Antibody Fv designs against an Omp10 homolog

The target was an outer membrane lipoprotein Omp10 homolog from Pseudomonadota: MKPFAILTLLATAAALASCQSQPRELRPMSSAPQATGVEGSWVDPNGIVSTFAGGTFSTRTTDTNQLLASGNYVNVSPTLVEINMTSLVRNTQSKVNCALATPAQLNCTTDSGAQFSLARRG

The starting Fv had these heavy-chain and light-chain sequences: VH: EVQLQESGPSLVKPSQTLSLTCSVTGDSITEGTYNWIRKFPGNKLEYMGYIYGNGVTYYNPSLKSRISITRDTSKNQYYLQLNSVTTEDTATYYCARIEPSTGMEYWGQGTTLTVSS VL: DVLMTQTPLSLPVSLGDQASISCRSSQSLNEIFDITFLEWYLQKPGQSPKLLIYKVSNRDSGVPDRFSGSGSGTDFTLKISRVEAEDLGVYYCFQSSQEPATFGAGTKLELK

The site spanned several target strands and neighboring loops. Heavy-chain CDR-H2 lay over target V43, P45 and A119, and CDR-H3 met target N46 and D63. Light-chain CDR-L1 stretched from target I48 and F116 to S87 and R90, while CDR-L3 ran along target A114 to S117. Numbering is sequential along each chain.

All structures and effects on binding were computed, and none was measured. Each design was built on and compared with the reference, meaning the best design up to that point.

The first design combined light-chain N30Y, F33A and F37L, and predicted binding was greatly reduced. Light-chain F33 had rested against target I48, T59 and F116. Alanine kept T59 and met L68 and S87, but lost I48 and F116. Light-chain L37 also lost target I48, Y30 no longer made a backbone hydrogen bond to target R90, and the pose shifted. Removing two aromatic rings from a hydrophobic patch was a plausible cause, though no edit was isolated.

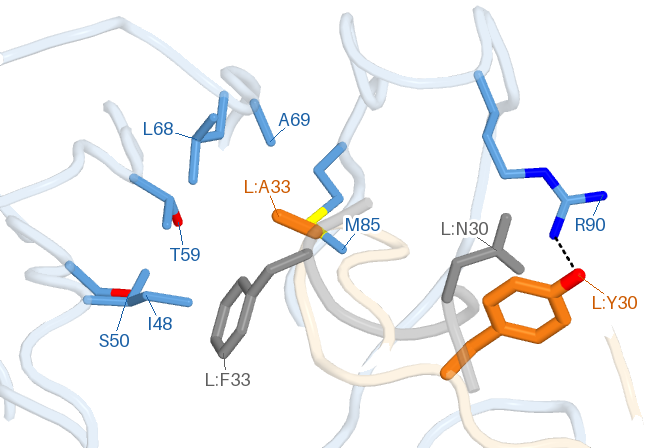
Light-chain F33A and N30Y near target I48, T59, L68 and R90, with old side chains gray, new ones orange and target residues blue. Each close-up shows one of several predicted models, with close polar atoms joined by dashes; the text follows the consensus of the predictions, so the two can differ.

Heavy-chain Y50I with light-chain I35D and F37L came out far behind in the prediction. The complex could not be placed reliably, so the new contacts were unknown. In the reference, these positions had covered target P45, L68, and N46 with I48, respectively. Smaller side chains and a charge beside a leucine may all have suited these surfaces poorly.

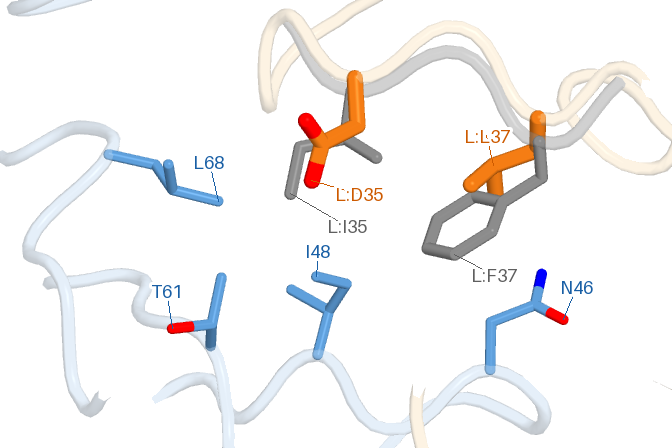
Light-chain F37L and I35D, laid onto the earlier pose, near target N46, I48 and L68.

Light-chain E99L improved predicted binding. The glutamate in CDR-L3 had hydrogen-bonded to the side chain and backbone of target S117. Leucine gave up those bonds, kept the backbone pairing with target Q115, and lay against Q115, F116 and S117. Nonpolar contact here was apparently worth more than bonds that required partly burying a charge. This design became the reference.

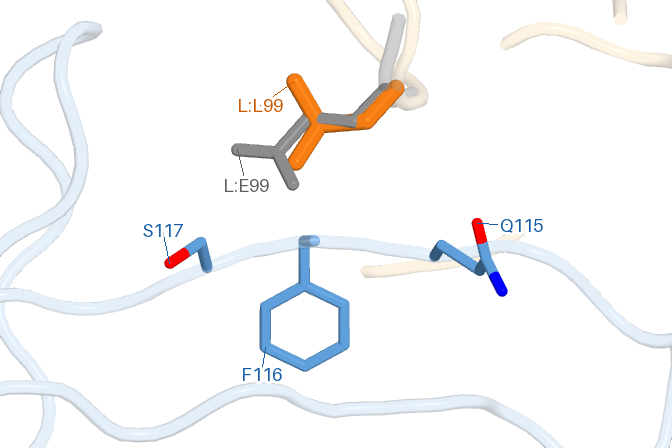
Light-chain E99L beside target Q115, F116 and S117.

Heavy-chain V56I and T57I, together with light-chain I32T, were predicted to weaken binding sharply. Heavy-chain position 56 lost target A104, position 57 lost a backbone hydrogen bond to target Q105, and light-chain T32 kept target F116 but lost A114. The pose moved, and new hydrogen bonds to the backbone of target V43 and P45 did not compensate. Either extra bulk in CDR-H2 or lost nonpolar surface in CDR-L1 could have contributed.

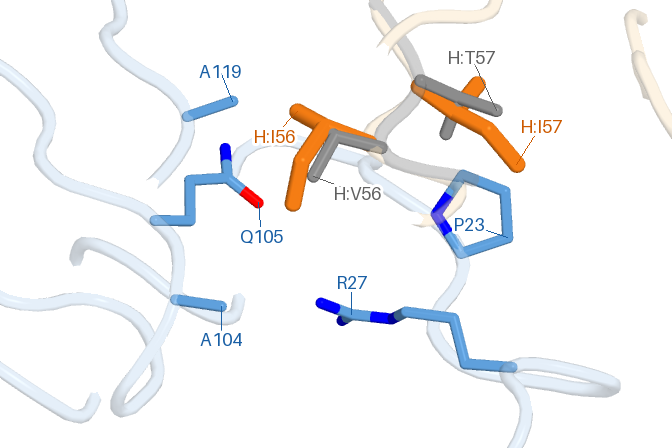
Heavy-chain V56I and T57I near target P23, A104, Q105 and A119, with the old binder laid onto the new pose.

With heavy-chain V56N and P100N, predicted binding fell steeply. No dependable binding arrangement emerged. The valine had touched target A104, Q105 and A119, while the proline had only grazed target P45 to G47. Proline restricts its backbone, so it may have mattered more for the shape of CDR-H3 than for contact, but the two edits could not be separated.

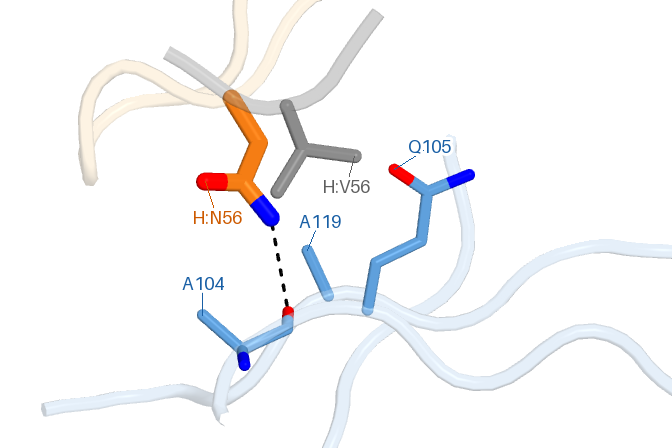
Heavy-chain V56N near target A104, Q105 and A119.

Light-chain D34G alone greatly reduced predicted binding. The aspartate had formed a hydrogen bond with target S87 and a salt bridge with R90, and had leaned on V89. Glycine scarcely reached any of them, and heavy-chain T57 also lost its bond to target Q105. The edit removed a polar anchor and may have loosened CDR-L1 as well.

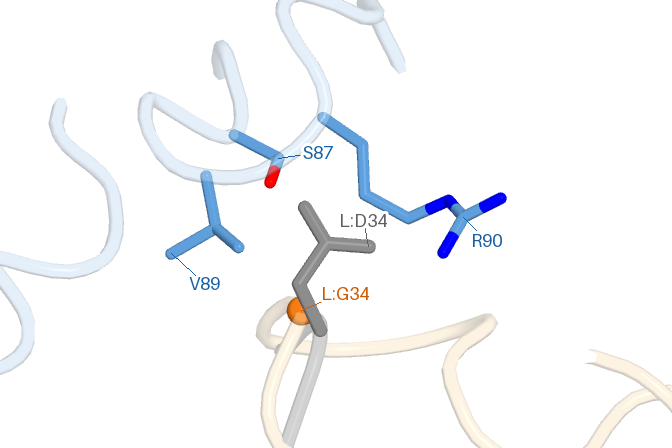
Light-chain D34G beside target S87, V89 and R90.

The pairing of heavy-chain Y50V and P100N finished far behind in the prediction. Again the Fv had no reliable placement. Valine would offer target P45 much less surface than the tyrosine ring had. Both designs containing P100N had ended this way, which cast suspicion on that edit without isolating it.

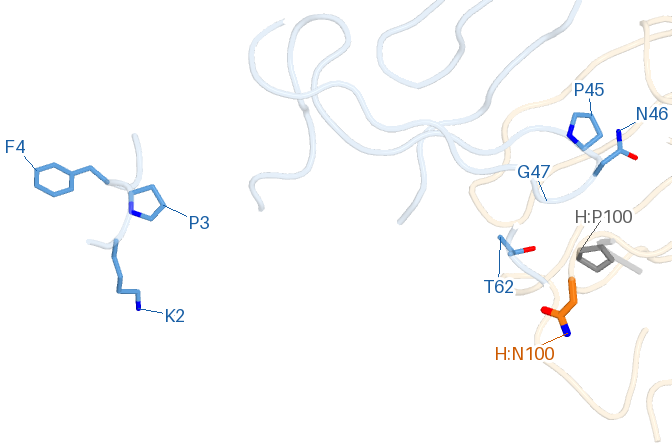
Heavy-chain P100N near target P45, N46, G47 and T62.

Heavy-chain G53F, V56A and T102V together were predicted to strengthen binding. Where glycine had made no lasting contact, phenylalanine covered target V43 and A119. The smaller heavy-chain A56 retained only target Q105, and position 102 stayed out of steady contact. Heavy-chain Y52 traded target V43 for D44, P45 and a hydrogen bond to the S117 backbone. The added ring and repositioned tyrosine offered a likely explanation, though credit belonged to the set. All three edits entered the reference.

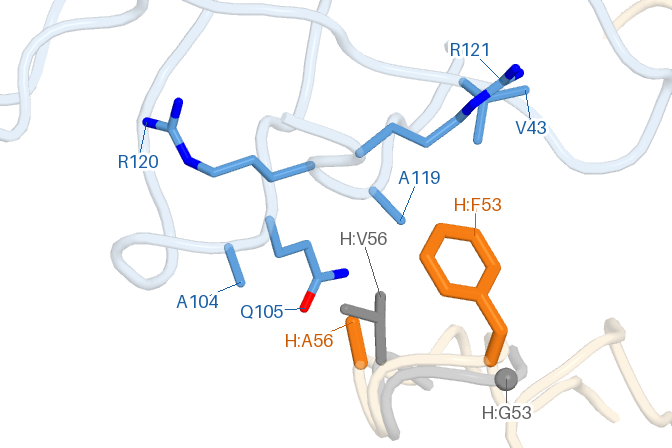
Heavy-chain V56A and G53F near target V43, A104, Q105 and A119.

Heavy-chain Y50G reduced predicted binding. The position lost its contact with target P45, and heavy-chain Y52 lost target D44. Heavy-chain T33 picked up P45 and F53 reached target R120 and R121, but these gains fell short. Aromatic rings stack well against proline, which was probably the tyrosine's contribution.

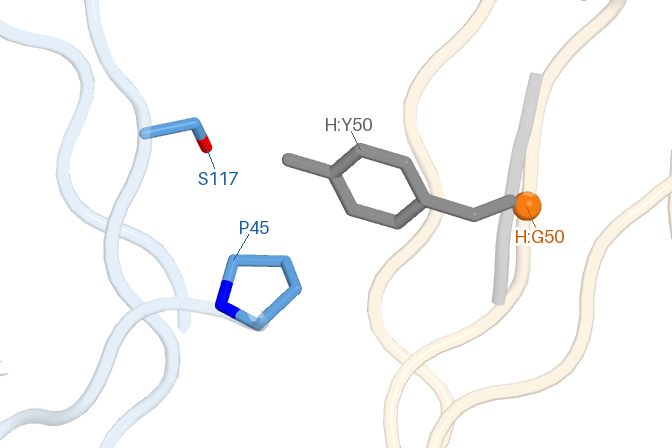
Heavy-chain Y50G near target P45 and S117.

A design carrying light-chain F37Y and L99M came out behind in the prediction. The tyrosine touched target N46 and I48 just as phenylalanine had. Methionine kept the backbone bond to target Q115 and the contact with F116, but exchanged packing against Q115 and S117 for P45. The contacts did not reveal which edit was costly.

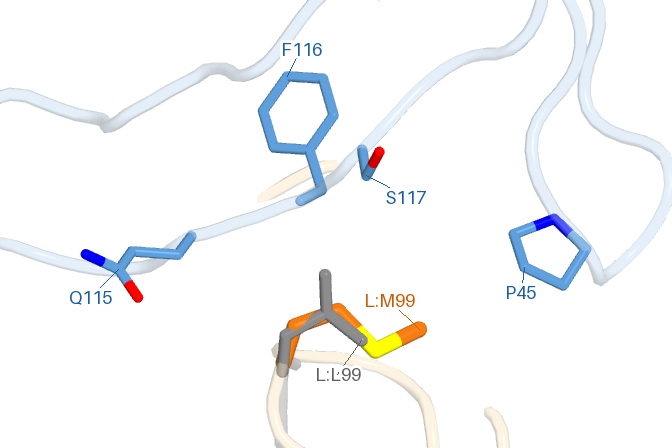
Light-chain L99M near target P45, Q115, F116 and S117.

For heavy-chain S101M with light-chain A101F, predicted binding was improved. The serine in CDR-H3 had paired with the backbone of target N46 and touched D63. Methionine preserved both contacts and extended across target G47, I48 and T61, as a long, flexible nonpolar side chain can. Light-chain F101 only brushed target P45. The contacts pointed toward methionine as the main contributor, but it was not tested alone. Both edits were carried into the reference.

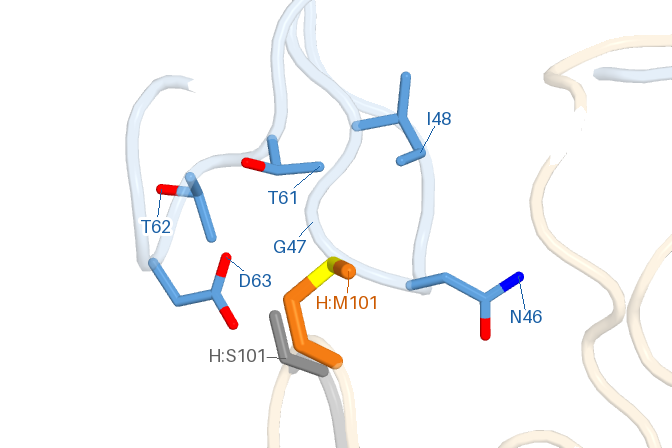
Heavy-chain S101M among target N46, G47, I48, T61 and D63.

Light-chain D34S left predicted binding essentially unchanged. Serine lost the salt bridge to target R90 but still touched that residue, kept the V89 contact and hydrogen-bonded to S87. Set beside the earlier glycine result, this suggested that a small side chain able to bond with S87 mattered more than negative charge. The reference kept aspartate.

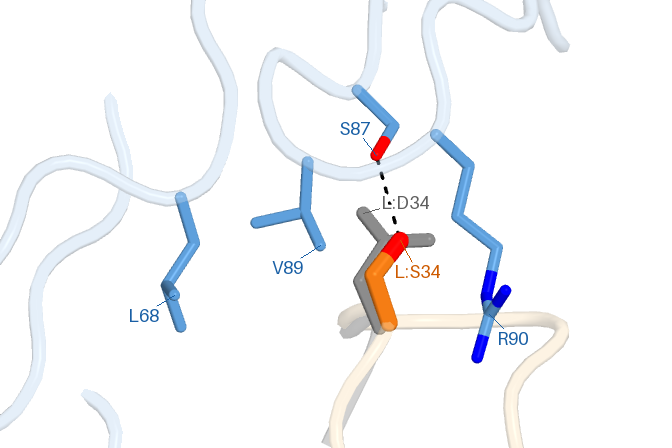
Light-chain D34S beside target S87, V89 and R90.

Combining heavy-chain Y52F and M101G with light-chain L99Y was predicted to weaken binding severely. Without its hydroxyl, heavy-chain position 52 lost the bond to the target S117 backbone, and its L118 contact went too. Heavy-chain G101 kept only the backbone pairing with target N46. Light-chain Y99 touched the same residues as leucine, so the heavy-chain losses were the likelier cause.

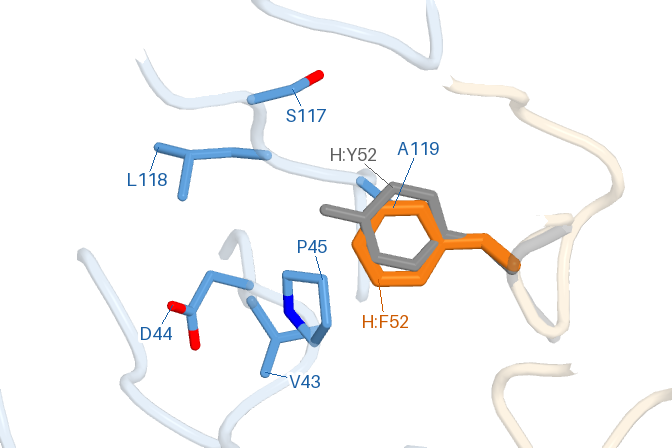
Heavy-chain Y52F near target D44, P45, S117, L118 and A119.

Heavy-chain Y50D came out behind in the prediction. Aspartate hardly met target P45, and heavy-chain Y52 lost target D44 and L118, despite new CDR-H2 contacts with target R120. As with glycine, the change spread to Y52, suggesting that the ring at position 50 both covered the proline and supported its neighbor.

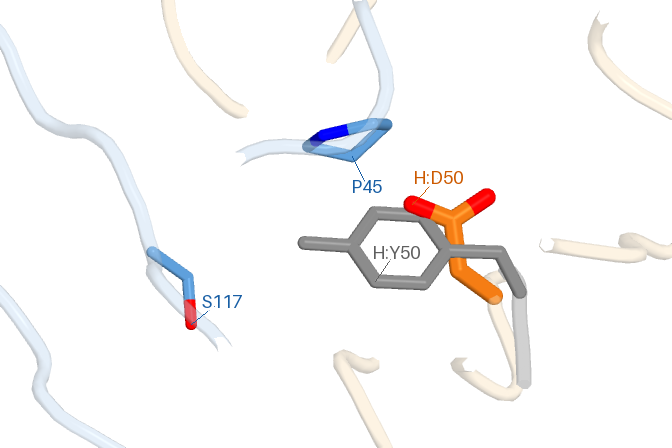
Heavy-chain Y50D near target P45 and S117.

Light-chain F37Y on its own reduced predicted binding. The ring still contacted target N46 and I48, while light-chain E31 lost a backbone hydrogen bond to target R90. The local contacts did not explain the decline, although the hydroxyl may have fitted poorly. This edit could therefore have accounted for the earlier result with L99M, leaving the effect of that methionine uncertain.

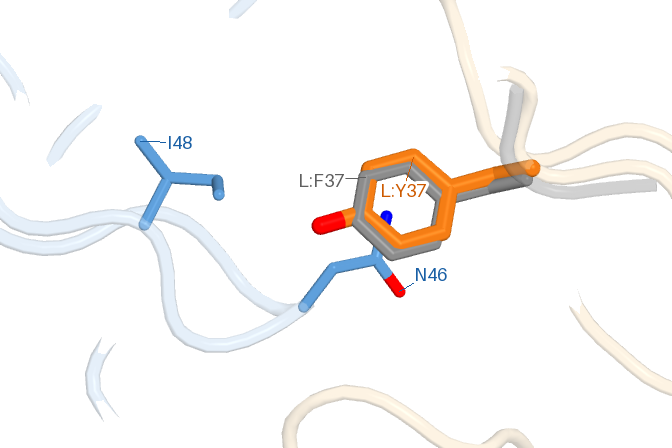
Light-chain F37Y beside target N46 and I48.

The best design overall carried heavy-chain G53F, V56A, S101M and T102V with light-chain E99L and A101F. It came out far ahead of the start in the prediction, with a confidently modelled interface.

Its sequences were: VH: EVQLQESGPSLVKPSQTLSLTCSVTGDSITEGTYNWIRKFPGNKLEYMGYIYFNGATYYNPSLKSRISITRDTSKNQYYLQLNSVTTEDTATYYCARIEPMVGMEYWGQGTTLTVSS VL: DVLMTQTPLSLPVSLGDQASISCRSSQSLNEIFDITFLEWYLQKPGQSPKLLIYKVSNRDSGVPDRFSGSGSGTDFTLKISRVEAEDLGVYYCFQSSQLPFTFGAGTKLELK

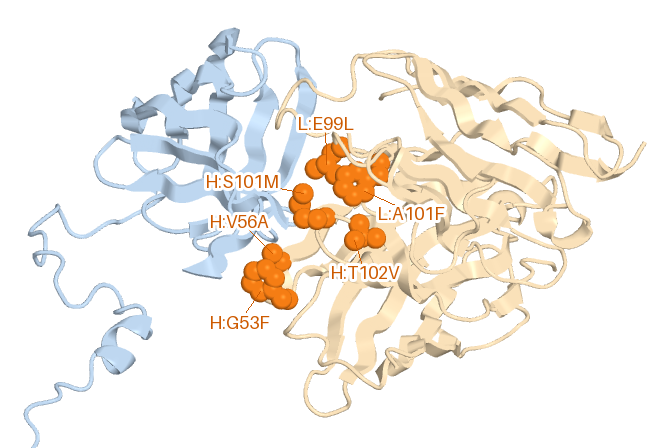
The whole final complex, with the target pale blue, the binder pale orange and side chains that differ from the start as orange spheres.

The predictions favored broad nonpolar coverage of this target, held in register by backbone hydrogen bonds to target N46 and Q115. Single edits gave the firmest guidance: tyrosine over glycine or aspartate at heavy-chain 50 against target P45, leucine over glutamate at light-chain 99 along target Q115 to S117, and phenylalanine over tyrosine at light-chain 37 beside target I48. At light-chain 34 they favored a small hydrogen-bonding side chain for target S87, with aspartate and serine about equal and glycine much worse.

Combined edits gave more tentative support to heavy-chain F53 over target V43 and A119, accompanied by a small residue at 56, to heavy-chain Y52 with its hydroxyl toward the target S117 backbone, and to heavy-chain M101 across target G47, I48 and T61. They also favored retaining heavy-chain P100 and the hydrophobic light-chain I32, F33 and I35 against target F116, I48 and L68. The predictions generally argued against trimming the aromatic side chains at this interface or introducing polar groups beside its nonpolar patches.